An asparagine on an exposed strand marks the centre of this site on a NUDIX hydrolase from Eubacteriales, with hydrophobic side chains around it and charged ones farther out. The starting design is a minibinder of 85 residues. Every structure and binding verdict here comes from computation, and none from experiment.

Target sequence: MLEKTFGQKEPSKKYTERVGAYGVGFDKNGKIPVAMTHLYNGKEGYFLLGGGIENDETHSRCIERECLEEAGLKVMPLNFVCKGDYFHFIEQTNTFFHGIGYFYYMEIDKVIANPTEPDHHLVWLTMDEVKEKLFLPHQIWAVEEIYKAFVKKALS

Starting binder: MIEIELKDVKSEEELKRRINAELSKLSPEEVKGKIIQVDVNAESEVFPVMGVIIVARIREKFNVKSVDPEPGEEENGLIFRIEID

Here is the predicted structure of the unmutated complex.
């Protein structure tokens, strides 16, 4: 399994853990759909479509649900590609956080609804914009891995 | 449920050949309304594209309703549960 850890775990600290599933897909121009929201400081934050796994759903059902909620986007996850985790301190909540992400290549069908998640907007980024704008380092890494595997290899 | 096992796949060409061979044993009547489970492991170069290849081959013969890929227990392994209409 391809996996990578970001940040440093402080041994004496208790971490709040969250396991999530996330999808990376590409439009016909190679752009990646992401959610834009606003951070605590009012600046735009960009995040992969996906989130915490709920109610014993599979990773695929989680990604499908989150894509609808965050972007109104109908998708089909096709391949687990990599697992990444990120240890970081969230100053705003005074929380040591351990985010665990399972990252999938997904086929994109179409927009079928408006997002229902507040302050979430579908944005399509180039790979260069992902590297510049995506907020979380393990998500950037996952997009890079999936991009290498799928965009350079005629995915038809 | 129909179970297919593909171990030690070395290339994309081998994956295509082996999944097609397994699918040739199946008729639409046998698979309608069932899940095809594919338990596969492969060389690292093949791993990230296994699902695209497998689903594409299945779609050529059957109407795919949903796909549930999961990490498998073996190195570079995945388990696909593919629901057929």
């Amino acid at each position: 399994m391809l996996e990578k850890t970001f940040g440093q775990k402080e041994p004496s600290k208790k971490y709040t853990e969250r396991v999530g599933a996330y999808g990376v897909g590409f439009d016909k121009n190679g752009k990646i759909p992401v959610a834009m929201t606003h951070l605590y400081n009012g600046k735009e934050g960009y995040f992969l479509l996906g989130g915490g796994i709920e109610n014993d759903e599979t990773h695929s059902r989680c990604i499908e649900r989150e894509c609808l909620e965050e972007a109104g986007l109908k998708v089909m996850p096709l391949n687990f590609v990599c697992k990444g985790d990120y240890f970081h301190f969230i100053e705003q909540t005074n929380t040591f956080f351990h985010g665990i992400g399972y990252f999938y290549y997904m086929e994109i069908d179409k927009v079928i609804a408006n997002p229902t998640e507040p302050d979430h907007h579908l944005v399509w980024l180039t790979m260069d914009e992902v590297k510049e704008k995506l907020f979380l380092p393990h998500q950037i890494w996952a997009v890079e891995e999936i991009y290498k595997a799928f965009v350079k290899k005629a995915l038809s | 449920m129909i179970e297919i096992e593909l171990k030690d796949v070395k290339s994309e060409e081998e994956l295509k050949r082996r999944i097609n061979a397994e699918l040739s044993k199946l008729s639409p009547e046998e698979v309608k309304g069932k899940i095809i489970q594919v338990d596969v492991n492969a060389e690292s170069e093949v791993f990230p594209v296994m699902g695209v290849i497998i689903v594409a081959r299945i779609r050529e013969k059957f109407n795919v309703k949903s796909v549930d890929p999961e990490p498998g227990e073996e190195e570079n392994g995945l388990i696909f549960r593919i629901e057929i209409d």

That asparagine is the target's Asn79. All replacements are made in the binder, and each variant is compared with its parent, the best design so far.

## Variant 1

Problem: What happens on changing loop valine 49 to phenylalanine and strand aspartate 68 to threonine?

Solution: The predicted effect is strongly negative, and no reliable pose emerges. In the parent, Val49 rests against target Phe150, while Asp68 hydrogen-bonds to target Thr58 and Ser60 and forms a salt bridge with target Arg61. Added bulk or lost charge could be responsible.

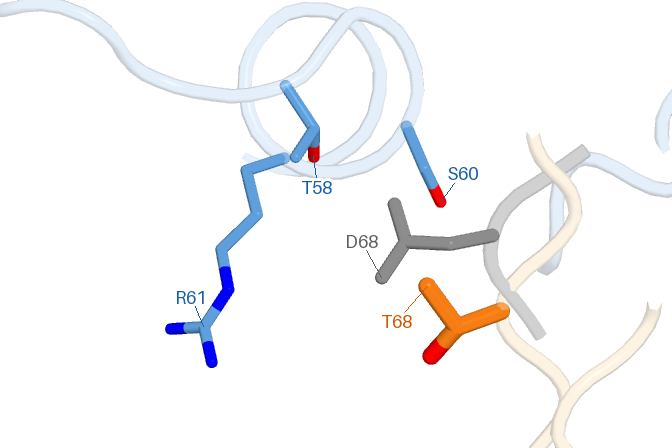
Aspartate 68 to threonine beside target Thr58, Ser60 and Arg61, with the old side chain gray, the new one orange and target residues blue. Here and below, any dashes link polar atoms that lie close in one sampled model; the text follows the consensus of the predictions, so the two can differ.

## Variant 2

Problem: What about loop proline 48 to glutamate with strand valine 67 to proline?

Solution: The variant is far less likely to bind, by the model, which cannot place it confidently. The backbones of Pro48 and Val67 originally bond to target Asn79 and Arg61, respectively. Moving a proline out of one segment and into the other may disturb both.

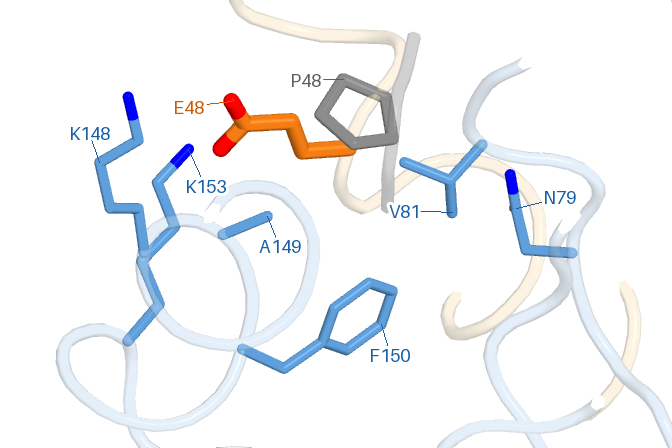
Proline 48 to glutamate, overlaid on the parent's pose, near target Asn79, Val81, Ala149 and Phe150.

## Variant 3

Problem: How does helix glutamate 12 to lysine fare alongside valine 49 to alanine?

Solution: The pair is predicted to be neutral and is not kept. Lys12 loses the salt bridge to target Lys153, and Ala49 no longer reaches target Phe150. The binder's Pro48 now meets that ring, perhaps compensating.

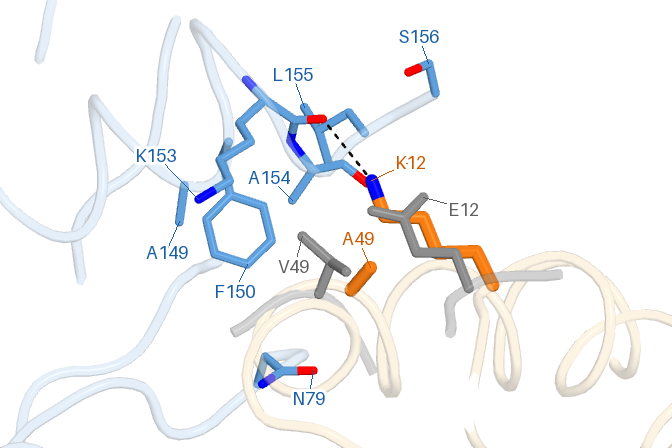
Valine 49 to alanine and glutamate 12 to lysine, near target Asn79, Phe150 and Lys153.

## Variant 4

Problem: What follows from methionine 50 to arginine, in the second helix, plus loop asparagine 76 to tryptophan?

Solution: Predicted affinity falls sharply. Arg50 keeps the backbone bond to target Asn79, and Trp76 lies against target Met1, which Asn76 only grazes. However, the binder's Phe47 loses its bond to target Asn79 and its packing with target Phe80.

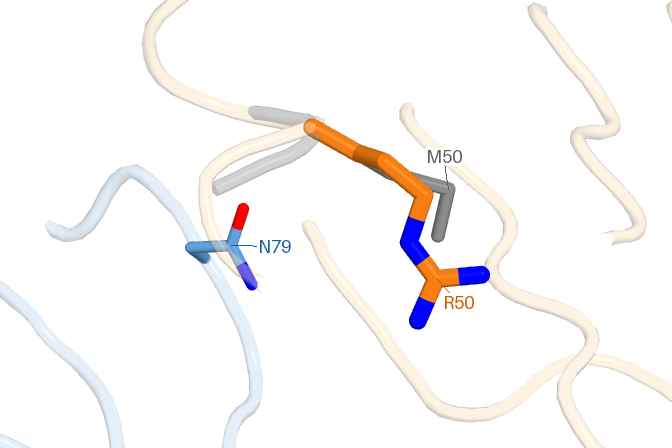
Methionine 50 to arginine beside target Asn79.

## Variant 5

Problem: What does methionine 50 to arginine do alone?

Solution: The modelled interaction gets weaker. This time the backbone bond from position 50 to target Asn79 disappears, and Phe47 again leaves target Phe80. Arginine appears to unsettle this segment, even though the original contact runs through the backbone.

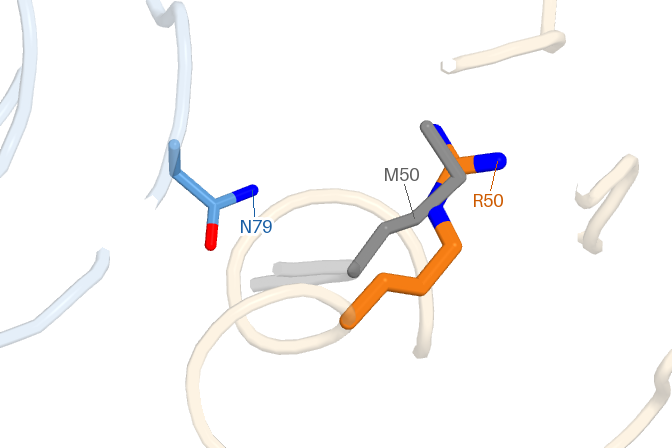
Methionine 50 to arginine, shown with target Asn79.

## Variant 6

Problem: How does the second helix respond to valine 52 to threonine?

Solution: Predicted affinity rises, and this variant becomes the parent. Val52 packs against target Tyr105 and Phe150, whereas Thr52 only brushes them and target Leu78 and Asn79. A similarly sized side chain with a hydroxyl may suit the asparagine's surroundings, but no new bond explains the gain.

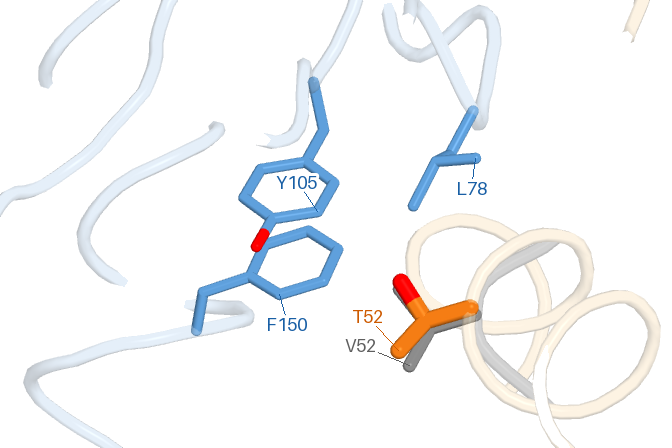
Valine 52 to threonine among target Leu78, Tyr105 and Phe150.

## Variant 7

Problem: What comes of aspartate 68 to glutamate with leucine 78 to phenylalanine, in the fourth strand?

Solution: The pair is predicted to be strongly deleterious. Glu68 still bonds to target Thr58 and Arg61, and Phe78 adds target Tyr104 to its contact with target Phe80. Although Thr52 gains bonds to target Asn79, Phe47 loses its own, and the loop's packing against target Val81 and Ala149 thins. Those loop losses may outweigh the gains.

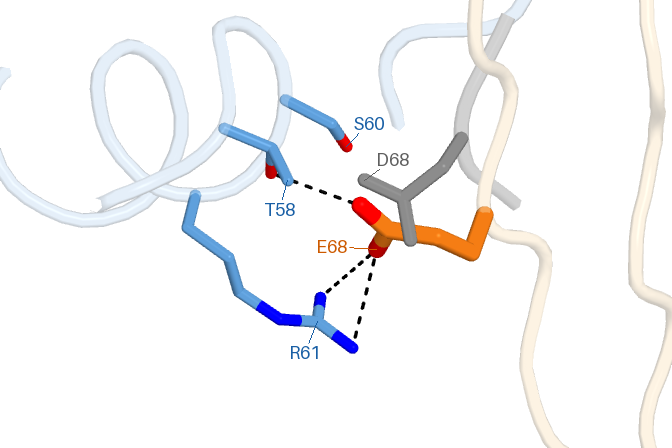
Aspartate 68 to glutamate beside target Thr58, Ser60 and Arg61.

## Variant 8

Problem: What is the effect of proline 48 to phenylalanine plus helix glycine 51 to phenylalanine?

Solution: Binding becomes much less likely in the model, with no dependable pose. Both original residues bond to target Asn79 through their backbones, a close approach that large rings could obstruct.

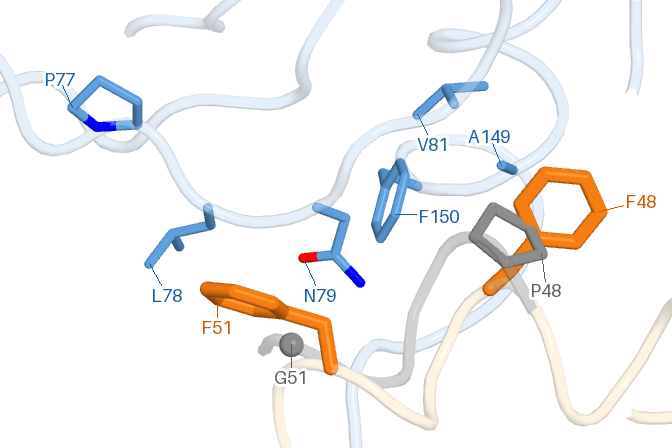
Proline 48 and glycine 51, each to phenylalanine, near target Leu78, Asn79, Val81 and Ala149.

## Variant 9

Problem: What about helix arginine 59 to phenylalanine and strand proline 71 to asparagine?

Solution: Predicted affinity drops steeply, and the binder's placement is uncertain. Phenylalanine cannot reproduce Arg59's salt bridge to target Glu107, and asparagine may fit poorly where Pro71 meets target Met1 and Phe80. Neither effect is isolated.

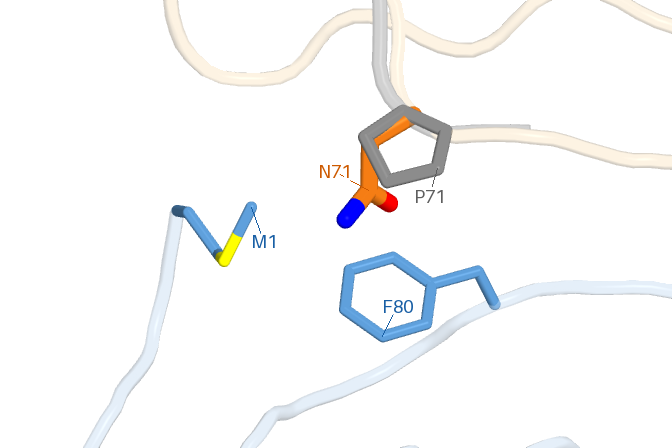
Proline 71 to asparagine, overlaid on the parent's pose, with target Met1 and Phe80.

## Variant 10

Problem: How do glycine 51 to lysine and leucine 78 to valine fare together?

Solution: The predicted effect is heavily negative, leaving no trustworthy pose. Lysine adds a long side chain where Gly51 bonds to target Asn79, while valine shortens the one touching target Phe80. Crowding at position 51 is plausible but unproven.

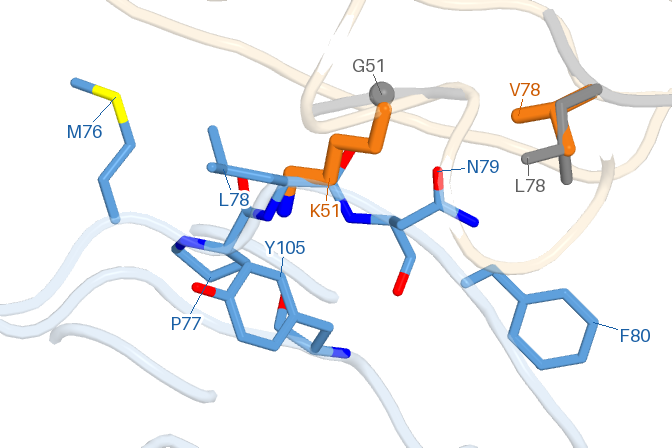
Glycine 51 to lysine and leucine 78 to valine, overlaid on the parent's pose, near target Leu78, Asn79 and Phe80.

## Variant 11

Problem: What results from glutamate 12 to arginine with leucine 78 to alanine?

Solution: Predicted affinity is about unchanged, so the parent stays. The salt bridge to target Lys153 goes, as does position 78's packing against target Phe80, suggesting that neither is essential. Meanwhile, Thr52 gains hydrogen bonds to target Asn79 as Phe47 loses its bond there.

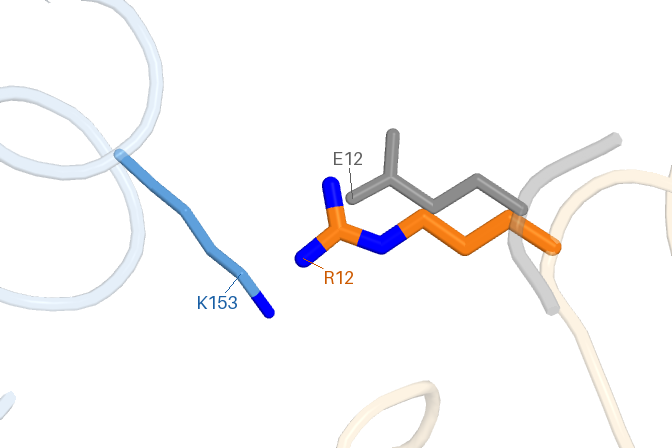
Glutamate 12 to arginine beside target Lys153.

## Variant 12

Problem: What happens with loop phenylalanine 47 to lysine and aspartate 68 to tryptophan?

Solution: The modelled interaction gets far weaker and lacks a convincing pose. The variant removes both the ring that lies against target Phe80 and Val81 and the charge that pairs with target Arg61. Either loss might suffice.

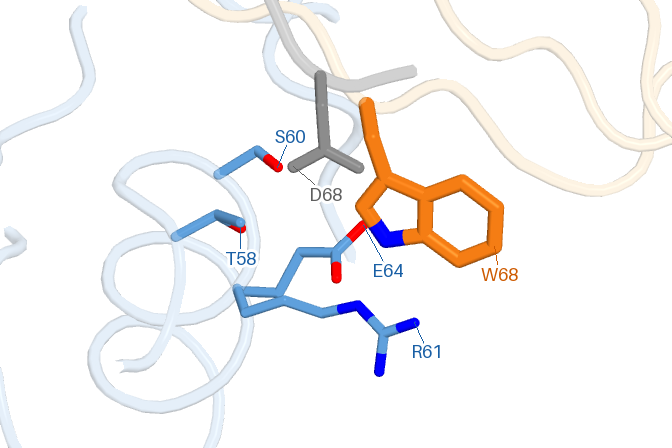
Aspartate 68 to tryptophan near target Thr58, Ser60, Arg61 and Glu64.

## Variant 13

Problem: How does the third strand respond to aspartate 68 to threonine plus proline 69 to alanine?

Solution: The change is predicted to be highly deleterious, and the binder sits differently. Thr68 abandons target Thr58 and Arg61 and merely skims target Leu78 and Asn79. Where Pro69 covers target Leu78, Asn79 and Tyr104, Ala69 retains only the leucine. The original pair may help position the strand.

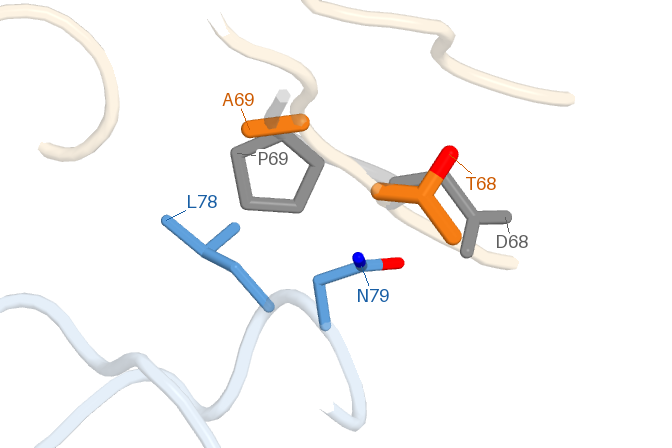
Proline 69 to alanine and aspartate 68 to threonine near target Leu78 and Asn79, with the parent overlaid on the variant's pose.

## Variant 14

Problem: What about serine 66 to asparagine and aspartate 68 to asparagine, on the same strand?

Solution: Predicted affinity falls a long way. Asn66 gives up only a faint contact with target Arg61, but Asn68 loses the salt bridge to that residue and the hydrogen bond to target Thr58. Since asparagine resembles aspartate in shape, the charge may matter, though position 66 could contribute.

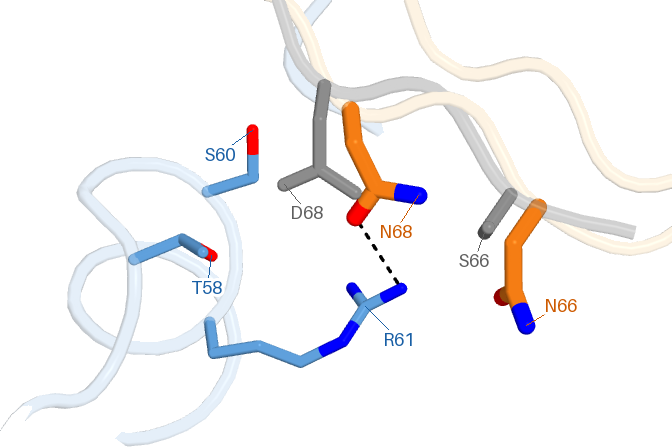
Aspartate 68 and serine 66, each to asparagine, beside target Thr58, Ser60 and Arg61.

## Variant 15

Problem: What follows from arginine 59 to tyrosine with proline 69 to serine?

Solution: By the model, this variant is far less likely to bind, and its pose is unresolved. Tyrosine lacks the charge for target Glu107, while serine offers less hydrophobic surface than proline to target Leu78 and Tyr104. Their shares of the loss are unknown.

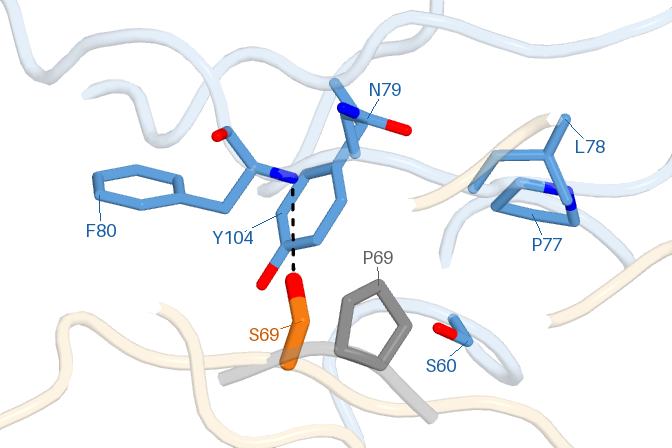
Proline 69 to serine near target Pro77, Leu78, Asn79 and Tyr104.

## Variant 16

Problem: What does threonine 52 to leucine do?

Solution: The predicted effect is negative. Despite its size, Leu52 loses threonine's light contacts with target Tyr105 and Phe150, and Pro48 comes away from target Val81. With threonine favored over both valine and leucine, this position seems to prefer a compact, polar side chain.

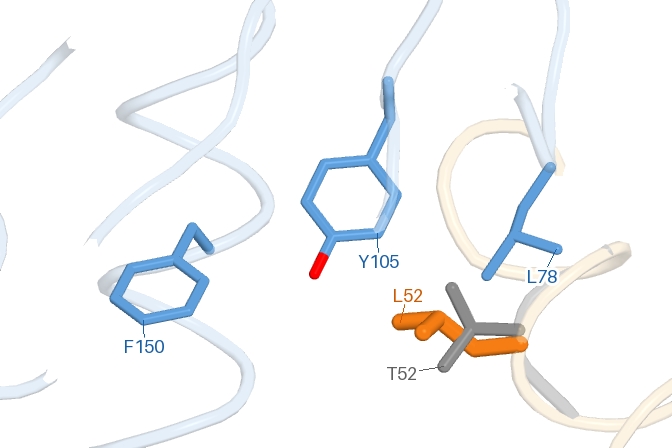
Threonine 52 to leucine among target Leu78, Tyr105 and Phe150.

## Variant 17

Problem: How does valine 49 to isoleucine fare with phenylalanine 80 to glutamate, in the fourth strand?

Solution: The pair is predicted to be beneficial and is carried forward. Ile49 maintains the packing against target Phe150, while position 80 has only glancing contact before and after. Asp68 regains its bond to target Ser60, and Pro69 and Pro71 pick up target Pro77 and Tyr102, though some other contacts lapse. The binder may sit better, but neither replacement alone can be credited.

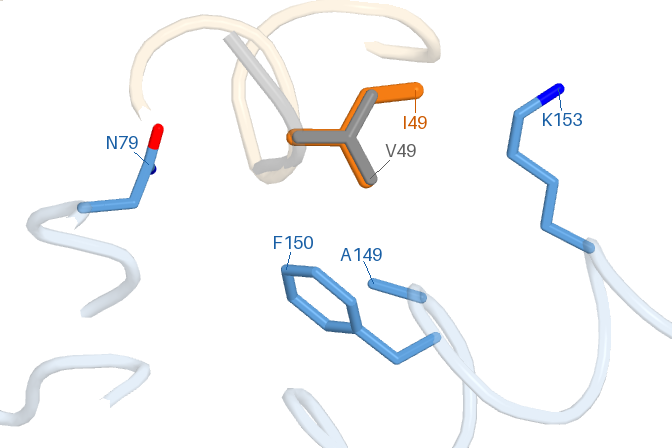
Valine 49 to isoleucine near target Asn79, Ala149, Phe150 and Lys153.

## Variant 18

Problem: What comes of leucine 78 to glutamine together with glutamate 80 to phenylalanine?

Solution: The modelled interaction gets stronger, and both replacements are kept. Gln78 packs against target Phe80 as leucine does, but also hydrogen-bonds to its backbone and touches target Asn79. The binder's restored Phe80 rests on that asparagine, whereas Glu80 only grazes target Leu78. Either replacement, or both, may supply the gain.

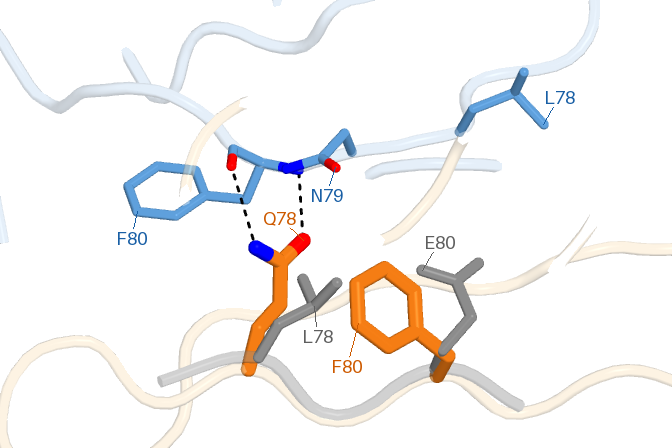
Leucine 78 to glutamine and glutamate 80 to phenylalanine beside target Leu78, Asn79 and Phe80.

## What the target wants

Variant 18 is the best design overall, with predicted binding far better than the start's. Its net replacements are valine 49 to isoleucine, valine 52 to threonine and leucine 78 to glutamine.

Final binder: MIEIELKDVKSEEELKRRINAELSKLSPEEVKGKIIQVDVNAESEVFPIMGTIIVARIREKFNVKSVDPEPGEEENGQIFRIEID

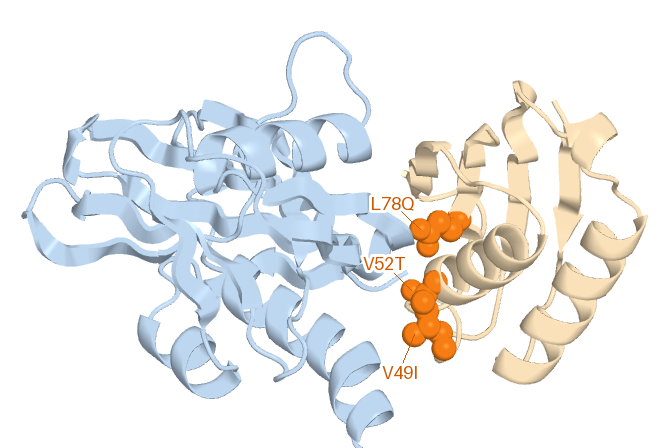
The final complex, with the target pale blue, the binder pale orange and side chains that differ from the start as orange spheres.

The predictions favor a binder whose backbone surrounds target Asn79 with hydrogen bonds, here from Phe47, Pro48, Met50 and Gly51. This segment does best with an aromatic ring at 47, proline at 48, a branched hydrophobic residue at 49, glycine at 51 and a small polar residue at 52.

They also favor Val55, Val67, Pro69 and Pro71 against the hydrophobic surface around target Leu78 and Phe80, flanked by complementary charges: Asp68 for target Arg61 and Arg59 for target Glu107. Glutamine at binder position 78 can combine packing with a hydrogen bond, while Glu12's salt bridge appears dispensable.

The predictions disfavor arginine at 50 and leucine at 52, each tested alone. On the weaker evidence of paired replacements, they also argue against bulk at 51, removing the interface prolines, Phe47 or Arg59, and replacing Asp68, even with glutamate.